Scientist: This site mixes exposed hydrocarbon side chains with charged and polar groups. How can a small helical binder cover the first while satisfying the second?

The target is a VWA domain-containing protein from Treponema, possibly just one domain of it: MTKVLVVIDNSGSMFCLSKSDILESICRSIYLHEDIEADYYRWDTSITRIDYQNEELIKDVKGTANLGALVDFIEQQVVGNIILLTDGYIDGDKTDLNRILKENKEIKVRLVGVGADWNSVVSSQLFPPSFIAENKTWYIFNTLELDAALDSFLEV

The starting design is a 68-residue minibinder: DRRRRRREIREKLRIALRALHIVQARLYRFRRRRDDDDDDDDKEEEKELEAQIEYLIALFRILVRAVP

Predicted structure:
Amino acid sequence: MTKVLVVIDNSGSMFCLSKSDILESICRSIYLHEDIEADYYRWDTSITRIDYQNEELIKDVKGTANLGALVDFIEQQVVGNIILLTDGYIDGDKTDLNRILKENKEIKVRLVGVGADWNSVVSSQLFPPSFIAENKTWYIFNTLELDAALDSFLEV
Amino acid sequence: DRRRRRREIREKLRIALRALHIVQARLYRFRRRRDDDDDDDDKEEEKELEAQIEYLIALFRILVRAVP
Repeated sequence: MTKVLVVIDNSGSMFCLSKSDILESICRSIYLHEDIEADYYRWDTSITRIDYQNEELIKDVKGTANLGALVDFIEQQVVGNIILLTDGYIDGDKTDLNRILKENKEIKVRLVGVGADWNSVVSSQLFPPSFIAENKTWYIFNTLELDAALDSFLEV
Repeated sequence: DRRRRRREIREKLRIALRALHIVQARLYRFRRRRDDDDDDDDKEEEKELEAQIEYLIALFRILVRAVP
């Protein structure tokens, strides 16, 4: 079993274009994966753990996904596999996030873009430019590429 | 067994998600074009795409409740 931390963007843009239903589908697919053990987190002004089977994945929470909260969350991990579920409409200074990803190479972060209108340009800015220039497809996946993102955490 | 059922449900979710993504991508491109120049045929096609999305969302809600 491979442990994965699922961080779910709960900001206002995620409530458009059926993104909440897409999130439910993605999270159910992760939950049913025979080789994955997942913990789920809701991300807006803070990152809070949710009990997937007993709580809603997202609530009617308005605001933006706070990058400082994400940085703090990642820095608390010693070793881990993190999957970000977001539509990529993320505002703010990405400098600290880029820095900690370069400094903490033992933490694997993958982004799965949610929705047909997801912002791949802003999503790629969350990662160090060198990471993206070398292999964007190792870090950023569209909505249909969930299994490719999960496979990047699995040992063969 | 339970592993087979889990894989079956995950496969159905993948298929439904692909269909939804395709329809939404068409609607998204359609709406960008529509903002520039709109007519009655465009309105009818938009309604059809929205109906397909509603159908697929209902299917999703069934599939996410499926117990292996």

Colleague: Its first helix runs along target Leu32, Ser29, Ile22 and Leu144, while its second meets target Asp21 and Arg28. Every structure and outcome here comes from prediction rather than measurement, and real binding may differ.

Scientist: What happens if we change binder arginine 7 to asparagine, arginine 10 to serine and valine 64 to glutamine?

Colleague: Predicted affinity falls sharply, and no reliable binding mode emerges. In the parent, our best design so far, Arg7 pairs with target Glu34, Arg10 with target Asp147, and Val64 rests against target Glu24 and Arg28. Any of these replacements could be responsible.

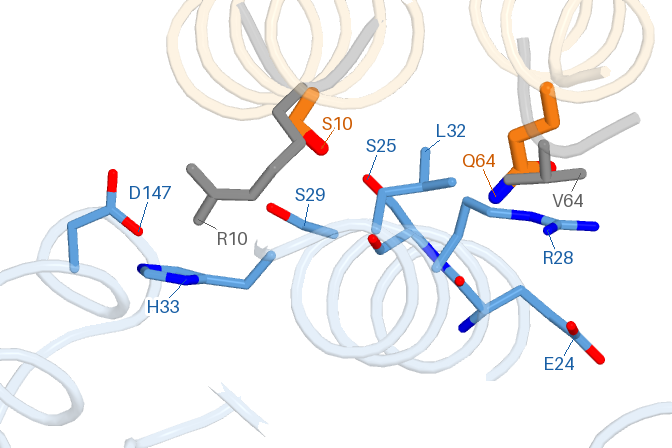
Serine 10 and glutamine 64 are overlaid on the parent's pose near target Arg28, Ser29 and Asp147, with old side chains gray, new ones orange and target residues blue. Each close-up shows one of several predicted models, with close polar atoms joined by dashes; the description keeps to bonds found in a majority of the models.

Scientist: And alanine 25 to glutamate?

Colleague: Predicted affinity rises, making this the parent. Either residue only grazes target Ala116, so local contacts don't explain it, though binder Ala66 gains a distant backbone hydrogen bond to target Arg28.

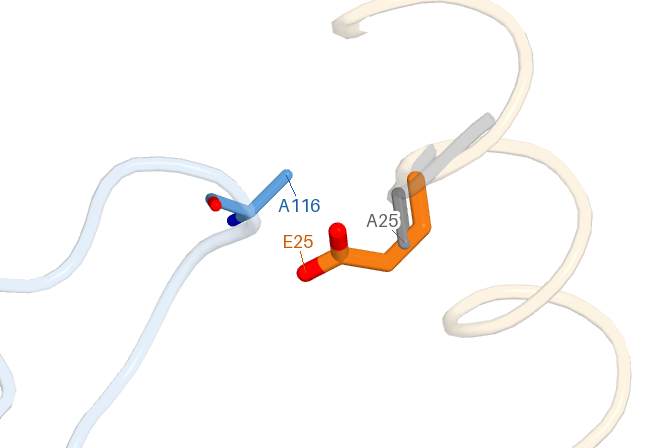
Alanine 25 to glutamate, beside target Ala116.

Scientist: Arginine 10 to asparagine?

Colleague: Predicted affinity falls steeply, leaving no dependable pose. Besides its salt bridge, Arg10 hydrogen-bonds to target Ser29 and lies against Leu32 and His33. Asparagine presumably lacks the reach and charge for that job.

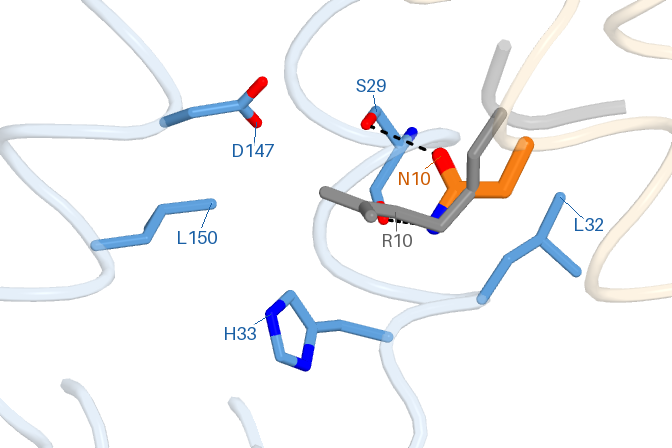
Arginine 10 to asparagine, near target Ser29, His33 and Asp147.

Scientist: What about lysine 12 to aspartate?

Colleague: Again predicted affinity falls far, and the binder's placement is uncertain. Lys12 has no stable target contact to lose. Aspartate may instead weaken the helix or upset its charge balance.

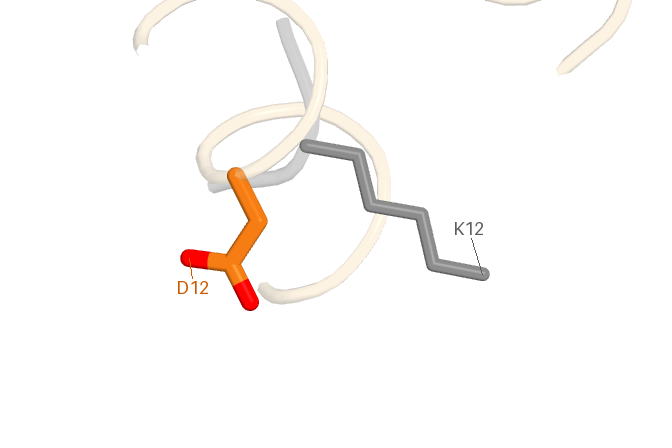
Lysine 12 to aspartate, overlaid on the parent's pose, with no target residue nearby.

Scientist: Leucine 17 to methionine, glutamine 24 to valine and proline 68 to methionine?

Colleague: That brings a large fall in predicted affinity. Met17 trades target Leu144 for Ile26, Val24 cannot keep glutamine's hydrogen bond to the backbone of target Leu17, and Met68 leaves target Leu32 for a backbone bond to Arg28. Binder Leu13, Leu20 and Ile57 also lose packing.

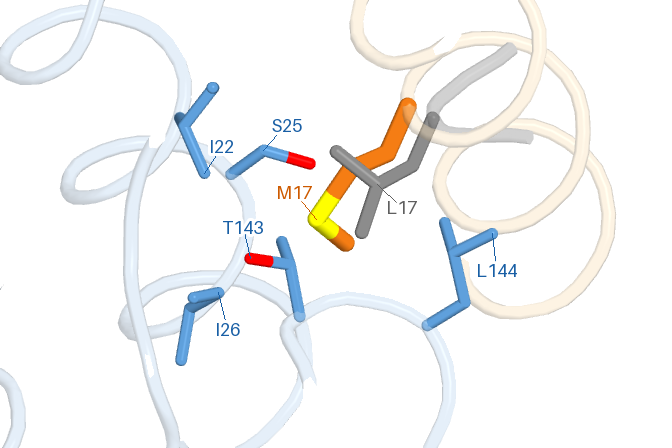
Leucine 17 to methionine, among target Ile22, Ile26 and Leu144.

Scientist: Arginine 7 to tyrosine, leucine 17 to valine and valine 67 to threonine?

Colleague: Predicted affinity falls. Tyr7 forfeits the salt bridge to target Glu34, and the shorter Val17 only skims target Ile22, Thr143 and Leu144, where leucine nestled. Position 67 stays peripheral.

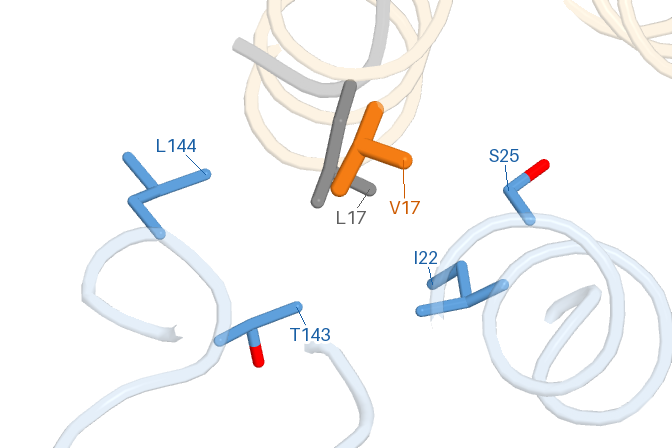
Leucine 17 to valine, facing target Ile22, Thr143 and Leu144.

Scientist: Leucine 17 to alanine, glutamine 24 to methionine and glutamate 25 to arginine?

Colleague: The variant's predicted affinity falls heavily, with no trustworthy pose. Alanine probably leaves a gap against target Ile22, and methionine cannot supply Gln24's hydrogen bond, but their effects are entangled with the charge reversal.

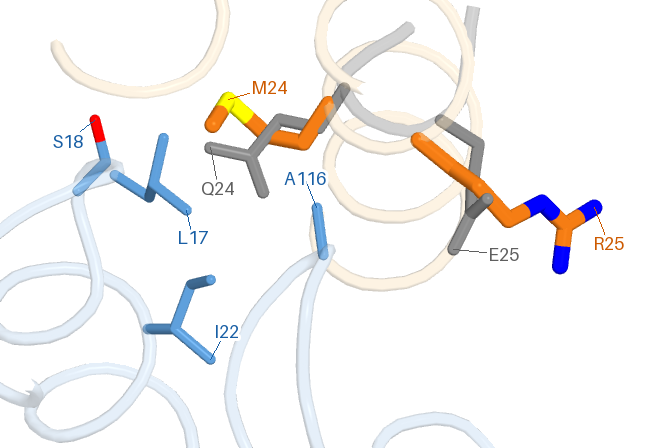
Glutamine 24 to methionine and glutamate 25 to arginine, near target Leu17 and Ala116.

Scientist: Leucine 17 to methionine, glutamate 25 to alanine and tyrosine 28 to isoleucine?

Colleague: Predicted affinity rises, and all three carry forward, restoring Ala25. Met17 keeps leucine's partners, target Ile22, Thr143 and Leu144. Ile28 adds target Ala116 to tyrosine's contact with Asp117, and binder His21 also reaches Ala116. Better coverage there may help. Met17 appeared in a weaker variant too, so its context seems to matter.

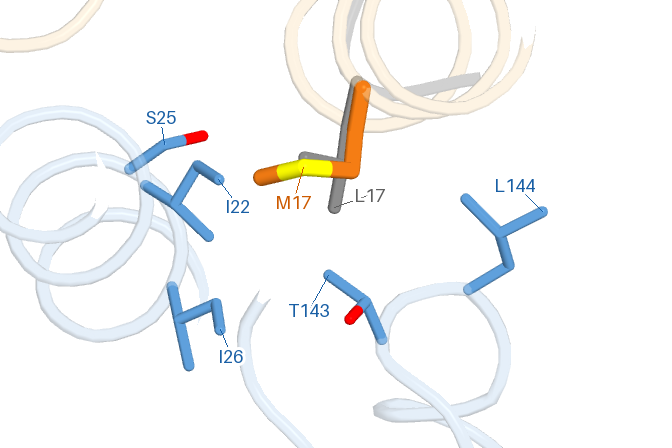
Leucine 17 to methionine, against target Ile22, Thr143 and Leu144.

Scientist: Methionine 17 to asparagine, arginine 18 to valine and glutamine 24 to glycine?

Colleague: Here predicted affinity falls markedly. Small, polar Asn17 hardly reaches the patch that methionine covered. Gly24 drops the bond to target Leu17 and may loosen the helix, while Val18 retains contact with target Leu144.

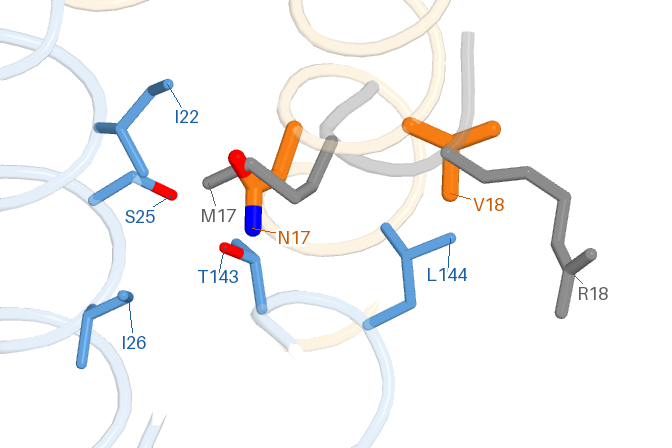
Methionine 17 to asparagine and arginine 18 to valine, near target Ile22 and Leu144.

Scientist: Glutamine 24 to serine, isoleucine 57 to glutamine and arginine 61 to histidine?

Colleague: Predicted affinity falls. Gln57 hydrogen-bonds to target Ser18 and Asp21, where isoleucine simply packed. That apparently doesn't compensate for His61 losing the salt bridge to Asp21 and Ser24 losing the bond to target Leu17.

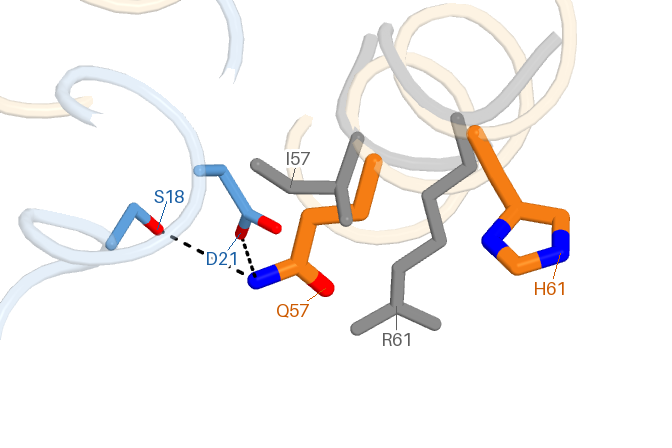
Isoleucine 57 to glutamine and arginine 61 to histidine, by target Ser18 and Asp21.

Scientist: Arginine 10 to lysine, methionine 17 to tyrosine and alanine 25 to arginine?

Colleague: A steep fall in predicted affinity follows. Tyr17 keeps methionine's packing and adds a hydrogen bond to target Thr143, and position 25 remains marginal. Lys10, however, holds only target Leu32, and binder Arg7 loses its salt bridge. Positive charge alone may not substitute for arginine's branched array of hydrogen-bond donors.

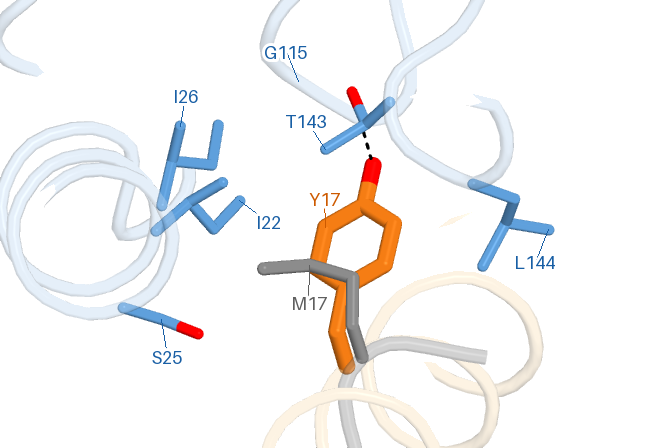
Methionine 17 to tyrosine, among target Ile22, Thr143 and Leu144.

Scientist: Histidine 21 to leucine, phenylalanine 60 to leucine and proline 68 to valine?

Colleague: Predicted affinity rises greatly, giving a new parent. Leu21 extends histidine's contacts with target Ala116 and Leu144 to Gly115 and Thr143, while binder Met17 shifts onto target Ser25 and Ile26. Leu60 eases away from Ser25, which binder Val64 now meets, and Val68 stays on target Leu32. Closer nonpolar packing is a plausible cause, though no replacement is isolated.

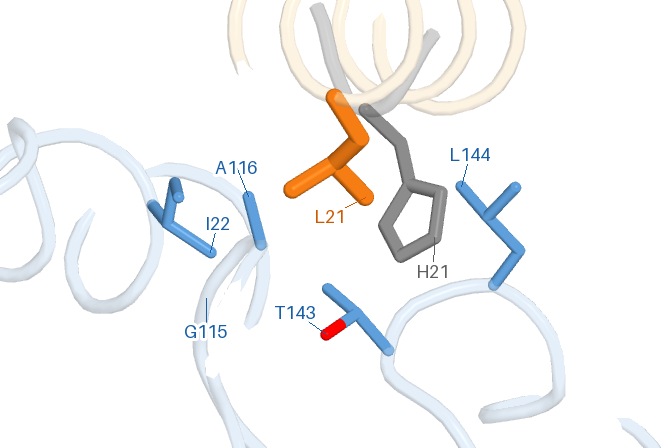
Histidine 21 to leucine, against target Gly115, Ala116, Thr143 and Leu144.

Scientist: Isoleucine 53 to arginine?

Colleague: Predicted affinity holds level, so the parent stays. Arginine hydrogen-bonds to target Ser18, which isoleucine only brushed, but binder Gln24 loses its bond, perhaps cancelling the gain.

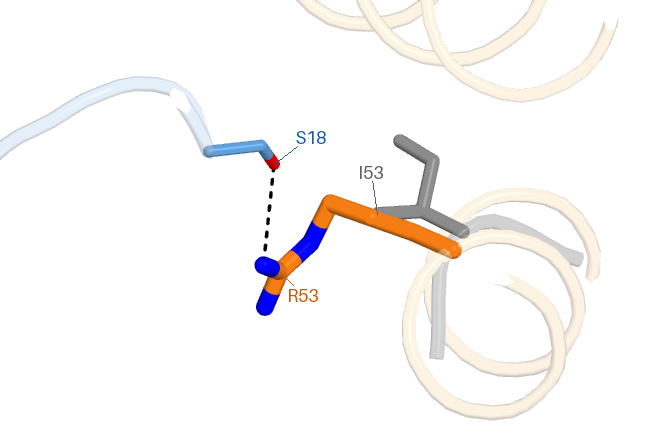
Isoleucine 53 to arginine, beside target Ser18.

Scientist: Glutamine 24 to aspartate?

Colleague: There is little change in predicted affinity, and Gln24 remains. Aspartate bonds to target Ser18 instead of Leu17's backbone, suggesting this loop accepts alternative polar partners.

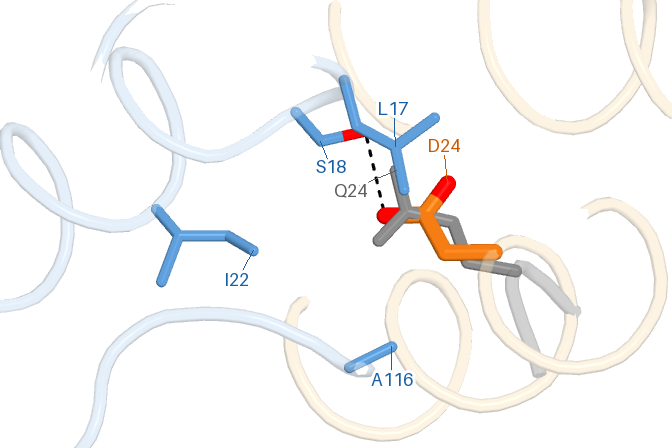
Glutamine 24 to aspartate, near target Leu17 and Ser18.

Scientist: Arginine 14 to glutamine?

Colleague: Predicted affinity is essentially unchanged, and the replacement isn't kept. Glutamine packs against target Leu144 and bonds to its backbone, where arginine made glancing contact. A new hydrogen bond may merely replace one to water.

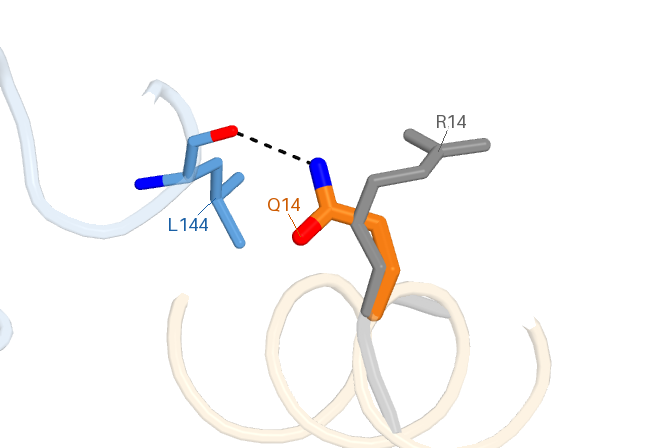
Arginine 14 to glutamine, next to target Leu144.

Scientist: Arginine 6 to alanine, isoleucine 53 to arginine and glutamate 54 to alanine?

Colleague: The variant's predicted affinity roughly matches that of the parent, which we keep. Ala6 still meets target Leu32, Arg53 again bonds to target Ser18, and position 54 stays off the interface. Arg6's long side chain looks dispensable.

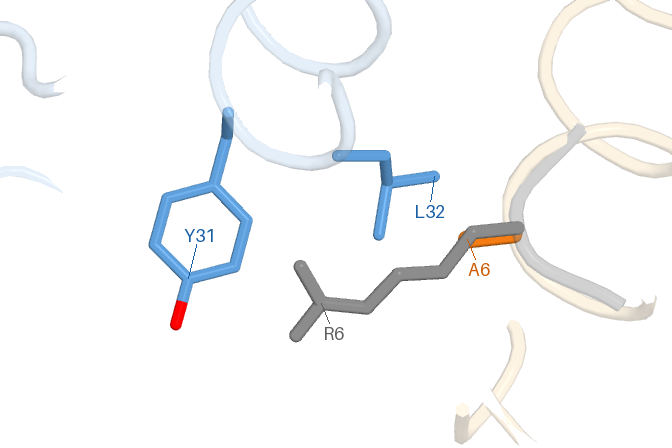
Arginine 6 to alanine, near target Tyr31 and Leu32.

Scientist: Arginine 6 to aspartate, arginine 18 to glutamine and arginine 61 to proline?

Colleague: Predicted affinity falls drastically, without a credible pose. The arginines met target Leu32, Leu144 and Asp21, respectively. Proline cannot form the Asp21 salt bridge and probably distorts the second helix, although the other replacements may contribute.

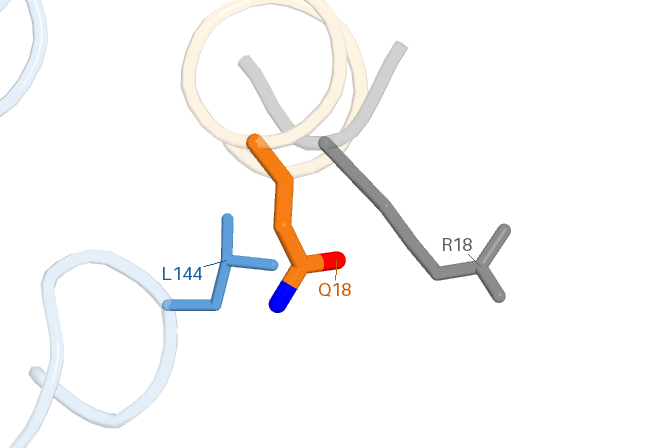
Arginine 18 to glutamine, overlaid on the parent's pose by target Leu144.

Scientist: Arginine 10 to glutamate, alanine 25 to isoleucine and isoleucine 28 to phenylalanine?

Colleague: Predicted affinity falls a long way. Of arginine's partners, Glu10 keeps only target Leu32, and it likely repels target Asp147. Ile25 remains at the fringe, and Phe28 loses even isoleucine's light contact.

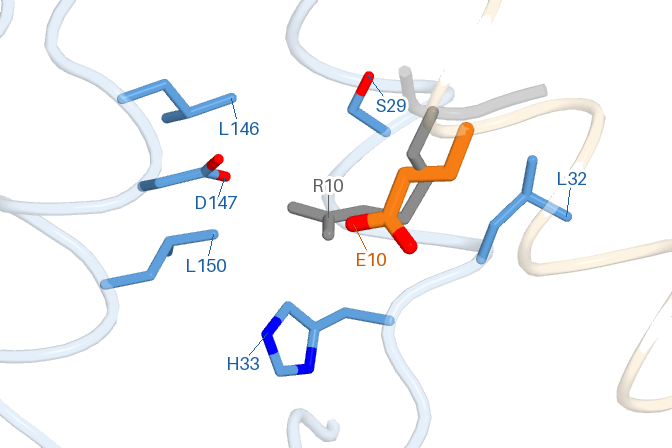
Arginine 10 to glutamate, near target Ser29, Leu32 and Asp147.

Scientist: Which design comes out best?

Colleague: The one with Met17, Leu21, Ile28, Leu60 and Val68, whose predicted affinity is far above the starting design's: DRRRRRREIREKLRIAMRALLIVQARLIRFRRRRDDDDDDDDKEEEKELEAQIEYLIALLRILVRAVV

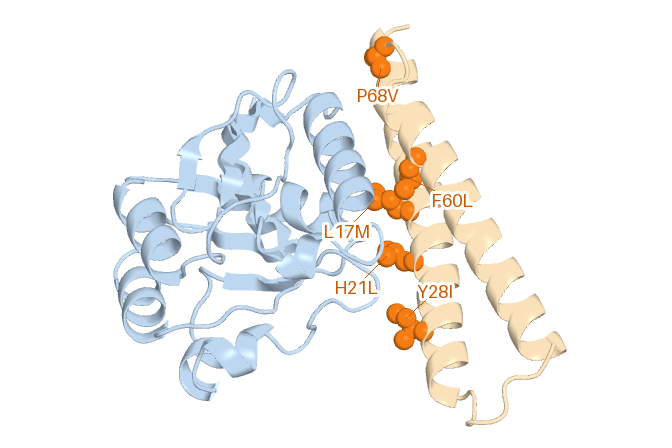
The final complex, with the target pale blue, the binder pale orange and side chains changed from the start as orange spheres.

Scientist: So what does this target want?

Colleague: The predictions favor arginine at binder position 10, linking target Ser29 and Asp147, supported by Arg7 and Arg61 facing target Glu34 and Asp21. They favor sizeable aliphatic side chains along the first helix: Leu13, leucine or methionine at 17, Leu20 and Leu21, covering the surface from target Ser29 to Ile22 and Leu144. Val64 and Val68 add packing at target Arg28 and Leu32, and position 24 suits glutamine or aspartate bonding to the target loop.

They argue against replacing Arg10 or putting aspartate at 12 and, less directly, against small residues at 17 or proline within a helix. Extra hydrogen bonds at the rim bring no clear predicted gain.